A minibinder against the putative gamma DNA binding protein G5P

The binder covered a surface of the putative gamma DNA binding protein G5P made up of the N-terminal segment, the strand that follows it, a neighbouring strand and parts of the loops, including the C-terminal tail. No measured binding data entered this account, and every structure and outcome was a prediction.

Target sequence: MNLQNGTYIKGEIRGVKTREVVKRDTGEHFQFYYVVVEDDPVRDKKDIQLSRDAVNAGLYGKLQGLVGRVALIPAYVNSKNNYLSWHYSGVDLPMLTDRPQAQEKAS

Starting binder sequence: SSEDTPEYIEVKYKGKLFMVIKDPETGPVAVAVAFGKENLSVVKLYNLKLKLDGKLTKKKAKKLVKKIYKKYKDEIEAQ

Folding the sequences together gives this model.
Amino acid sequence: MNLQNGTYIKGEIRGVKTREVVKRDTGEHFQFYYVVVEDDPVRDKKDIQLSRDAVNAGLYGKLQGLVGRVALIPAYVNSKNNYLSWHYSGVDLPMLTDRPQAQEKAS
Amino acid sequence: SSEDTPEYIEVKYKGKLFMVIKDPETGPVAVAVAFGKENLSVVKLYNLKLKLDGKLTKKKAKKLVKKIYKKYKDEIEAQ
């Protein structure tokens, strides 16, 4: 695994989700895809937007398979007009930082 | 099971929280520093391009954190 310099969020993958927006002027439908990550000590959930390239590479479904795992999520923040948005860096799976599920998610 | 997971150790140093990571397969060691001193939820990662023989220990991790802090002090303290 290649560890690139940059910003990462350490957290638990809680799920994936989509958000649909319909442009009022054109009726055009846009789908946005996210991985939902809960940071480890603060338990703050972040929706981290996947790029189109990442979705086309199948990352959304692969991340869904990692729900419950703790990882270093490659992500960067975009701050535009006082809004913060998190964006997934690249198209690769995140580095897992936990042991198998029995320790983290035992029911 | 855990053999797919990199070795890592948390280190507190100079009022900052660090994570030292060793990739078990490819070998490079990285040091990440938290943007806040109390948690690792958001980190800046520095890949040392260094292979570490044997297991990562707390003693080795602290040495690597000192090295990274010395090299990147201004950047680390500005965040």
């Amino acid at each position: 695994m290649n560890l690139q310099n940059g910003t990462y969020i350490k957290g638990e993958i809680r799920g994936v989700k989509t958000r649909e927006v319909v442009k009022r002027d054109t009726g055009e439908h846009f789908q946005f895809y996210y991985v939902v990550v809960e940071d480890d000590p603060v338990r703050d959930k972040k929706d981290i937007q996947l790029s189109r390239d990442a979705v086309n590479a199948g990352l959304y479904g692969k991340l869904q398979g990692l729900v419950g795992r703790v990882a270093l999520i490659p992500a960067y923040v975009n701050s535009k007009n006082n809004y913060l948005s998190w964006h997934y860096s690249g198209v690769d799976l995140p580095m897992l930082t936990d042991r198998p599920q029995a320790q983290e998610k035992a029911s | 099971s855990s053999e797919d997971t990199p070795e890592y150790i948390e280190v507190k140093y100079k009022g900052k929280l660090f994570m030292v990571i060793k990739d078990p397969e490819t070998g490079p060691v990285a040091v990440a520093v938290a943007f806040g001193k109390e948690n690792l939820s958001v980190v800046k990662l520095y890949n040392l391009k260094l292979k570490l023989d044997g297991k990562l220990t707390k003693k080795k991790a602290k040495k690597l954190v000192k090295k990274i802090y010395k090299k990147y002090k201004d950047e680390i303290e500005a965040q």

In the starting model, the fourth strand of the 79-residue binder paired with the target backbone at G6, Y8 and K10, while its second strand lay against target L3, L72 and M95. At each step, a script made replacements in the best binder so far, called the parent.

Step 1. L45Q replaced a fourth-strand leucine that packed against target L3 and Y8 and shared a backbone hydrogen bond with target G6. The variant ranked worse and had no reliable pose. A polar amide probably suited these greasy neighbours poorly.

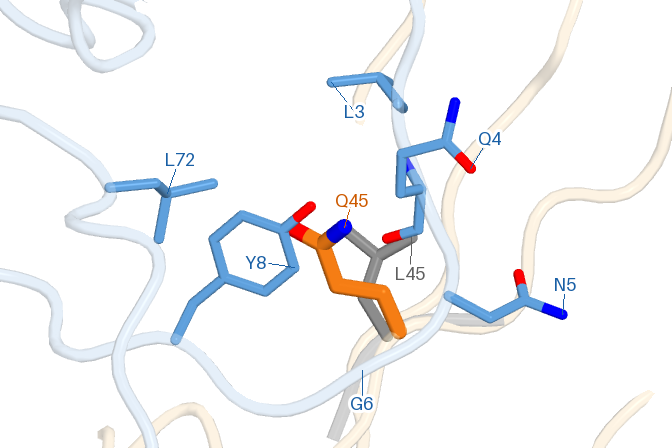
L45Q laid onto the parent's pose near target L3, G6 and Y8, with the old side chain gray, the new one orange and target residues blue. Only one of the repeated predictions is pictured each time, with dashes for its possible hydrogen bonds; the text counts only contacts that most of the models share.

Step 2. D23E lengthened a second-strand aspartate that lay against target M1 and hydrogen-bonded to its backbone. Predicted affinity was essentially unchanged, and the parent stayed. The glutamate left M1 for target M95, and binder T5 met target D98, so gains may have offset the lost bond.

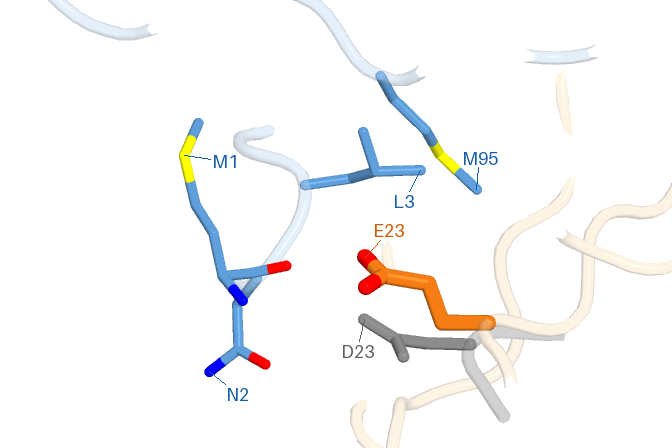
D23E with target M1, L3 and M95.

Step 3. L45Y put an aromatic ring in place of the leucine touching target L3 and Y8. The result was far inferior by the score, with no dependable binding geometry. Tyrosine was probably too bulky and, like glutamine, brought a polar group into a nonpolar site.

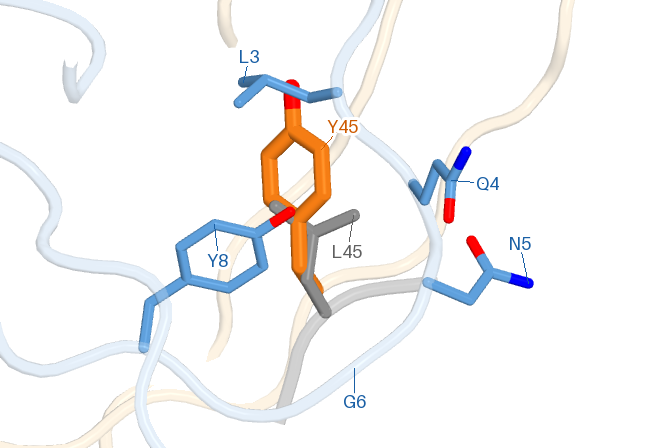
L45Y with target L3, G6 and Y8.

Step 4. L40I altered a binder loop residue that only grazed target K10. This variant was predicted to bind worse, and its placement was uncertain. So faint a contact did not explain the loss.

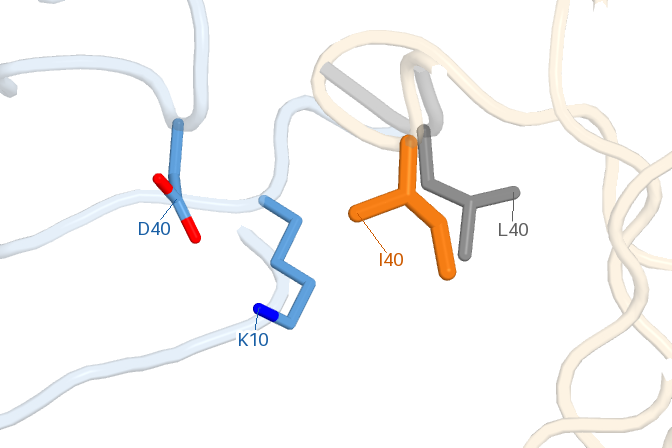
L40I with target K10 and D40.

Step 5. L40F exchanged the same leucine, at the fringe of target K10, for phenylalanine. It ranked worse and gave no trustworthy pose. Since neither isoleucine nor a ring served here, leucine's shape may have helped to organize the binder's loop.

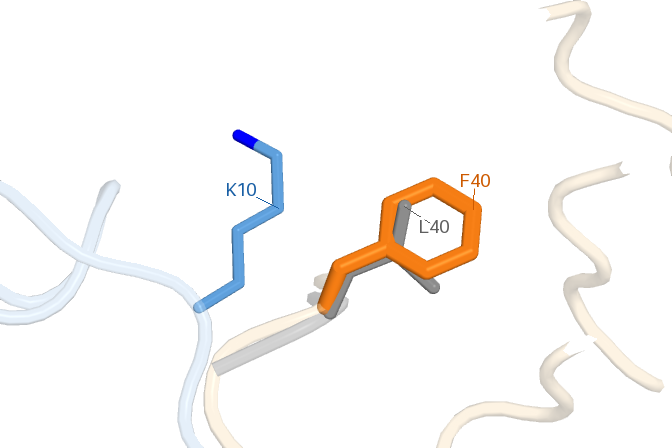
L40F with target K10.

Step 6. S41E/L45F changed a loop serine that touched target D39 and paired with the backbone of target K10, along with the leucine against target L3 and Y8. Predicted affinity decreased sharply, and the complex could not be modelled with confidence. Glutamate might have repelled D39 and phenylalanine might have crowded its site, but their effects were not separable. The parent was kept.

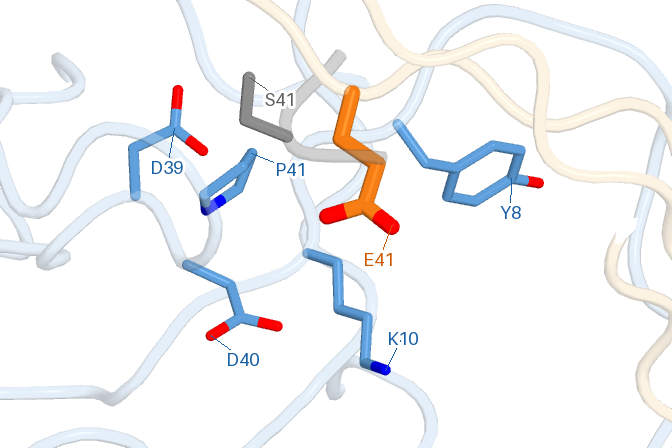
S41E with target K10, D39 and D40.

Step 7. N47D placed a charge on a fourth-strand asparagine whose side chain hydrogen-bonded to the backbone of target L3 and whose backbone bonded to target N5. The variant was predicted to bind far worse, with no settled pose. Asparagine can donate a hydrogen bond to a backbone carbonyl, whereas charged aspartate cannot, which was the likely cause.

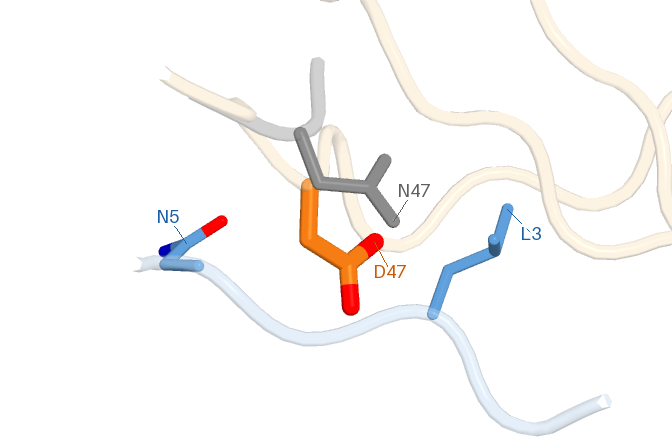
N47D with target L3 and N5.

Step 8. K44V shortened a fourth-strand lysine that rested on target G6. The design was inferior by the score, and its pose was unreliable. Although valine generally suits strands, this position may have needed a longer, unbranched chain to reach the target.

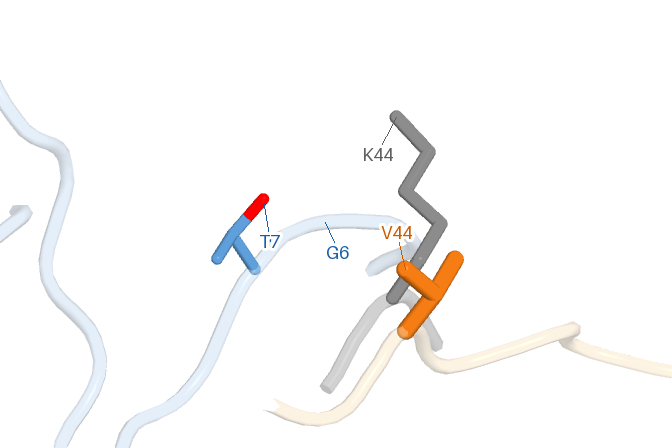
K44V with target G6 and T7.

Step 9. D23R/V42A replaced the aspartate bonded to target M1 and a fourth-strand valine that brushed target T7, Y8, I9 and W86. The pair ranked far worse and yielded no credible complex. Arginine might have been unwelcome near the target's amino terminus, or alanine might have weakened the strand. Neither was tested alone, and the starting binder remained the parent.

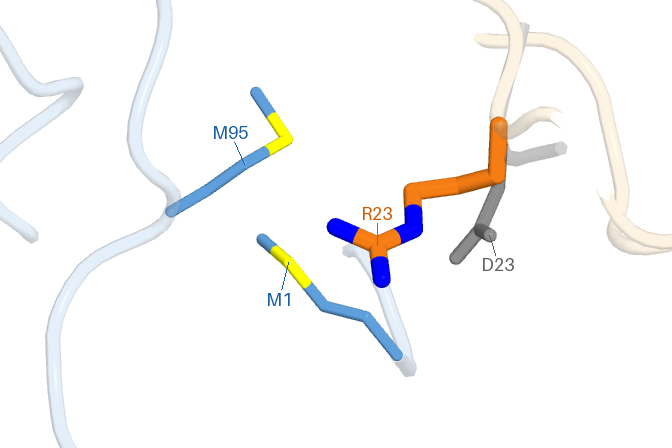
D23R laid onto the parent's pose, with target M1 and M95.

Step 10. V43Y enlarged a fourth-strand valine that packed against target Y8 and paired with its backbone. Predicted affinity increased, and the variant became the parent. The tyrosine kept the backbone bond but packed against target K10 and L72, and the pose shifted. Binder E10 gained a salt bridge to target K10, binder S41 a hydrogen bond to target D39, and binder P6 contact with target M1, while binder N39 left target P41. The ring probably helped by covering leucine and the hydrocarbon stem of lysine together.

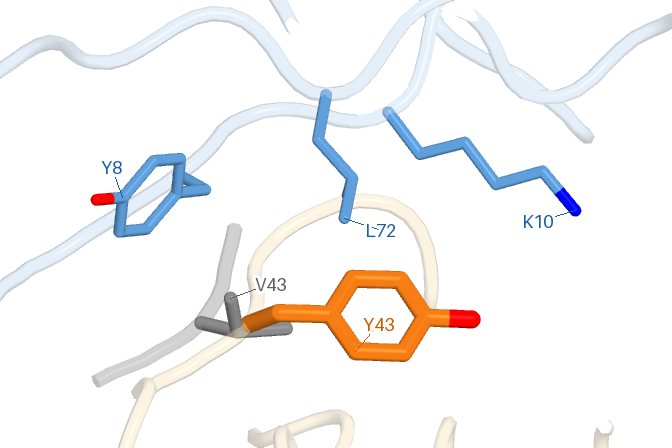
V43Y with target Y8, K10 and L72.

Step 11. T5V swapped a hydroxyl for a methyl group in the binder's N-terminal loop, where threonine had only skimmed target M1, L96 and R99. The variant was superior by the score and was carried forward. Valine packed against L96 and R99, presumably because a fully nonpolar side chain of similar shape sat more readily on the leucine.

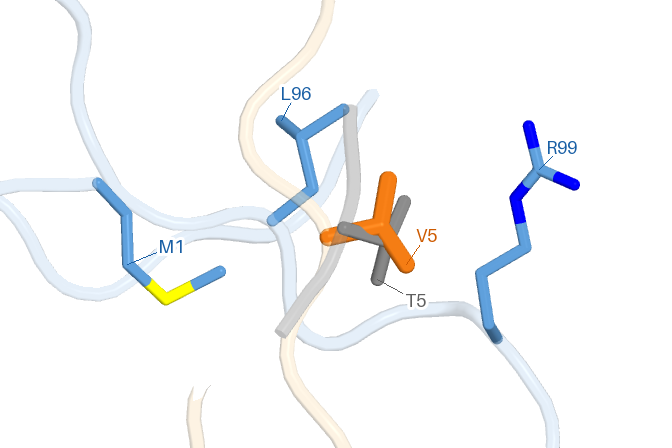
T5V with target M1, L96 and R99.

Step 12. Y8P/Y46R replaced the binder's first-strand tyrosine, which touched target T97 and Q101 and hydrogen-bonded to the T97 backbone, and a fourth-strand tyrosine in faint contact with target N5. Predicted binding was much worse, and no convincing pose emerged. Proline lacks tyrosine's hydroxyl and tends to disrupt strands, though the arginine could also have contributed. Neither was retained.

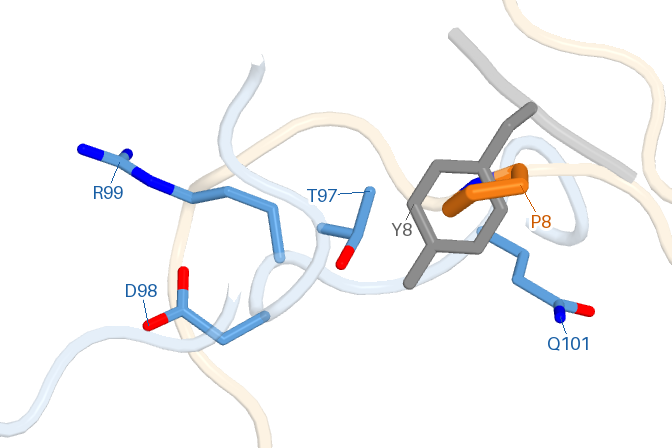
Y8P laid onto the parent's pose, with target T97, D98 and Q101.

Step 13. P6L changed a binder loop proline lying against target M1 and M95. It ranked worse than the parent. Leucine kept those neighbours and added target L3 and a backbone bond to target L96, while binder Y8 and I9 reached further along the target's tail. However, binder Y8 lost its bond to target T97, binder E10 its salt bridge, and binder M19 its contact with target L72. Proline's rigidity may have maintained an arrangement worth more than the new contacts.

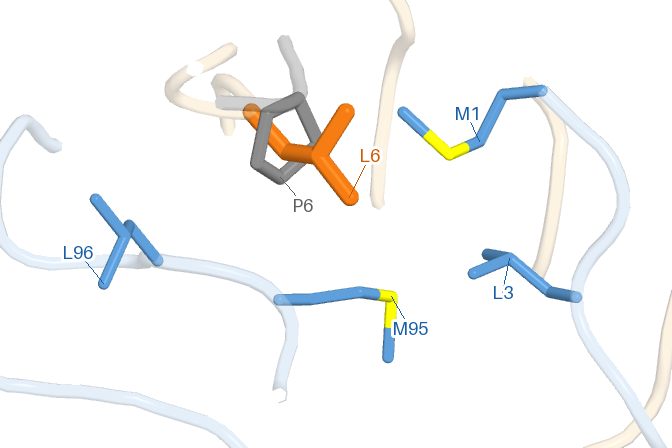
P6L with target M1, L3, M95 and L96.

Step 14. I21L/K44M altered a second-strand isoleucine, by then only loosely touching target L3, L72 and M95, and the lysine that grazed target G6. The variant was predicted to bind better and became the parent. Leucine packed against L72 and methionine against target G6 and T7, although binder V5 lost target R99. Methionine's long, unbranched chain plausibly offered the reach that valine had lacked, but neither replacement could be credited alone.

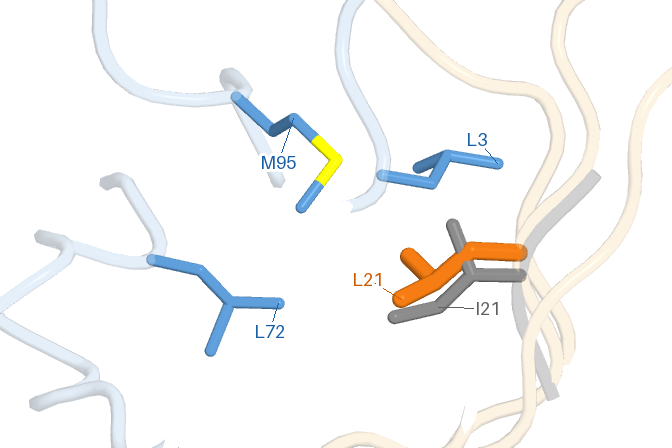
I21L with target L3, L72 and M95.

Step 15. E3S removed a binder loop glutamate that formed a salt bridge with target R69 and lay against target L96. Predicted affinity decreased, so the glutamate stayed. Serine merely brushed target M1, apparently lacking the charge and length to engage the arginine.

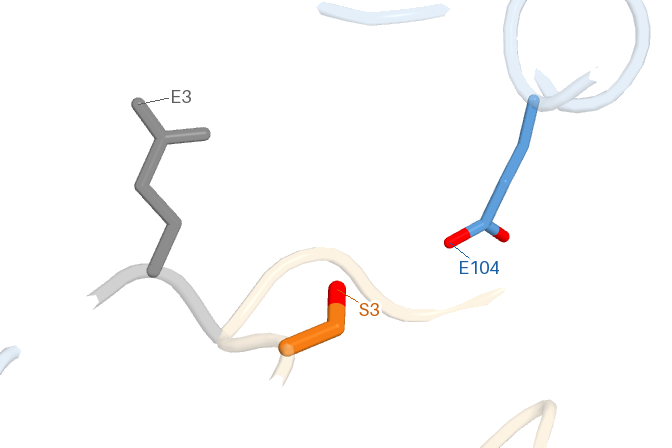
E3S with target E104, the parent laid onto the variant's pose.

Step 16. S1G trimmed the binder's first residue, which had no persistent contact with the target. The variant ranked about level with the parent and was not adopted. Glycine likewise stayed clear of the target, and a new contact between binder N39 and target V42 brought no evident advantage.

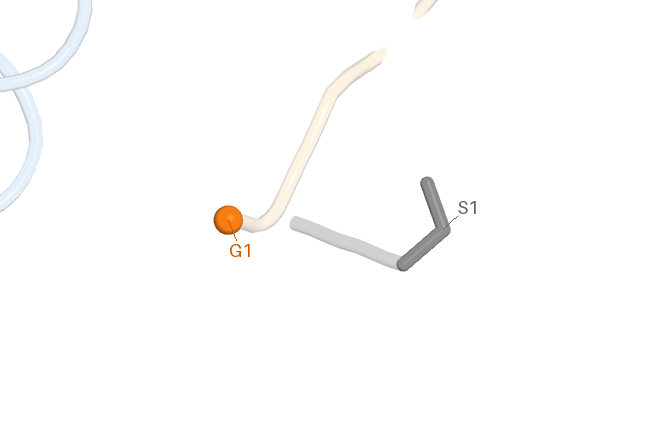
S1G, with the parent laid onto the variant's pose and no target residue near enough to be drawn.

Step 17. A30P/L45I replaced a third-strand alanine touching target L3 and the leucine that packed against target Y8 and paired with target G6. The combination was far inferior by the score, its placement unresolved. Proline could have distorted the binder's sheet, and isoleucine's branching could have spoiled the fit, so the cause remained ambiguous. The parent stood.

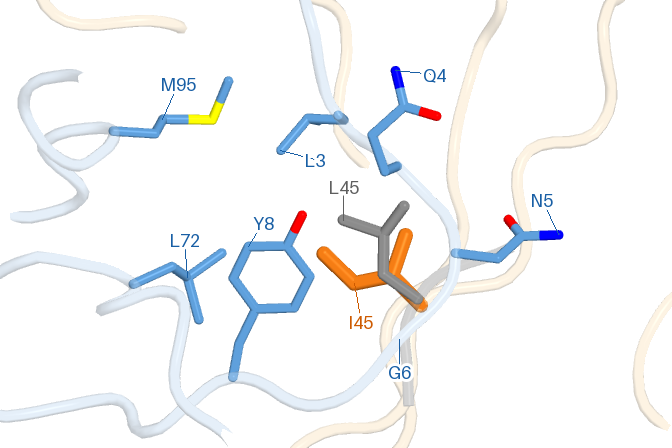
L45I with target L3, G6, Y8 and L72.

Step 18. Y8R/L21K put positive charges in place of the binder tyrosine bonded to target T97 and the binder leucine against target L72. The variant ranked far worse and had no reliable pose. Burying lysine against leucine was probably costly, as may have been the loss of the aromatic ring, but the two were not tested apart.

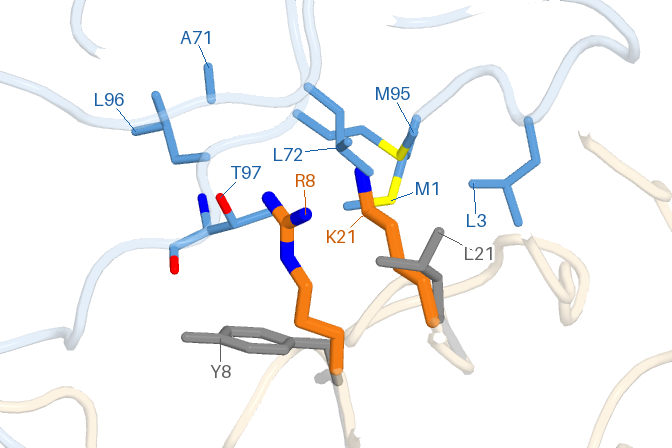
Y8R/L21K laid onto the parent's pose, with target L72, M95 and T97.

The best design was that of step 14, carrying T5V/I21L/V43Y/K44M. It ranked far better than the starting binder, and its interface was modelled with confidence.

Final binder sequence: SSEDVPEYIEVKYKGKLFMVLKDPETGPVAVAVAFGKENLSVYMLYNLKLKLDGKLTKKKAKKLVKKIYKKYKDEIEAQ

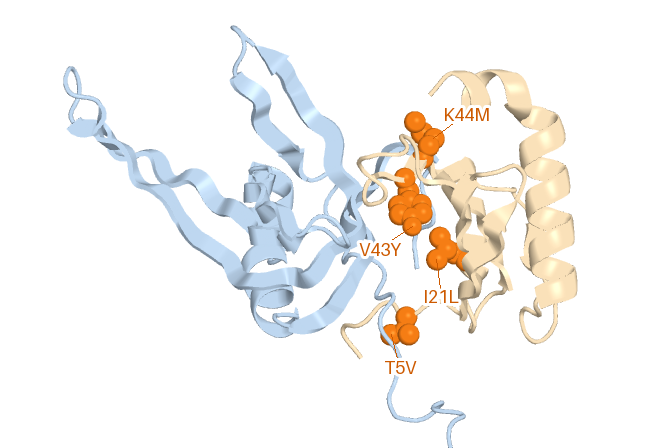
The final complex, with the target pale blue, the binder pale orange and the side chains that differ from the start as orange spheres.

The predictions favored a binder whose positions 41, 43 and 45 paired with the backbone of target K10, Y8 and G6. Along this edge they preferred tyrosine at 43 over target K10 and L72, leucine at 45 against target Y8, and a neutral amide at 47 for the backbone of target L3. Methionine at 44 and leucine at 21 were favored as a pair, covering target G6, T7 and L72.

Around that core, the preferred models had binder V5 on target L96, a rigid binder P6 on target M1 and M95, and binder Y8 bonded to target T97. Binder E3 and E10 supplied acidic partners for target R69 and K10. Position 23 tolerated either acid, and position 1 either serine or glycine.

The predictions argued against polar or bulky residues at binder position 45, aspartate at 47, valine at 44, leucine at 6, serine at 3, and isoleucine or phenylalanine at 40. Prolines within strands and a charge at 21 also appeared unfavorable, although they were tried only alongside other replacements.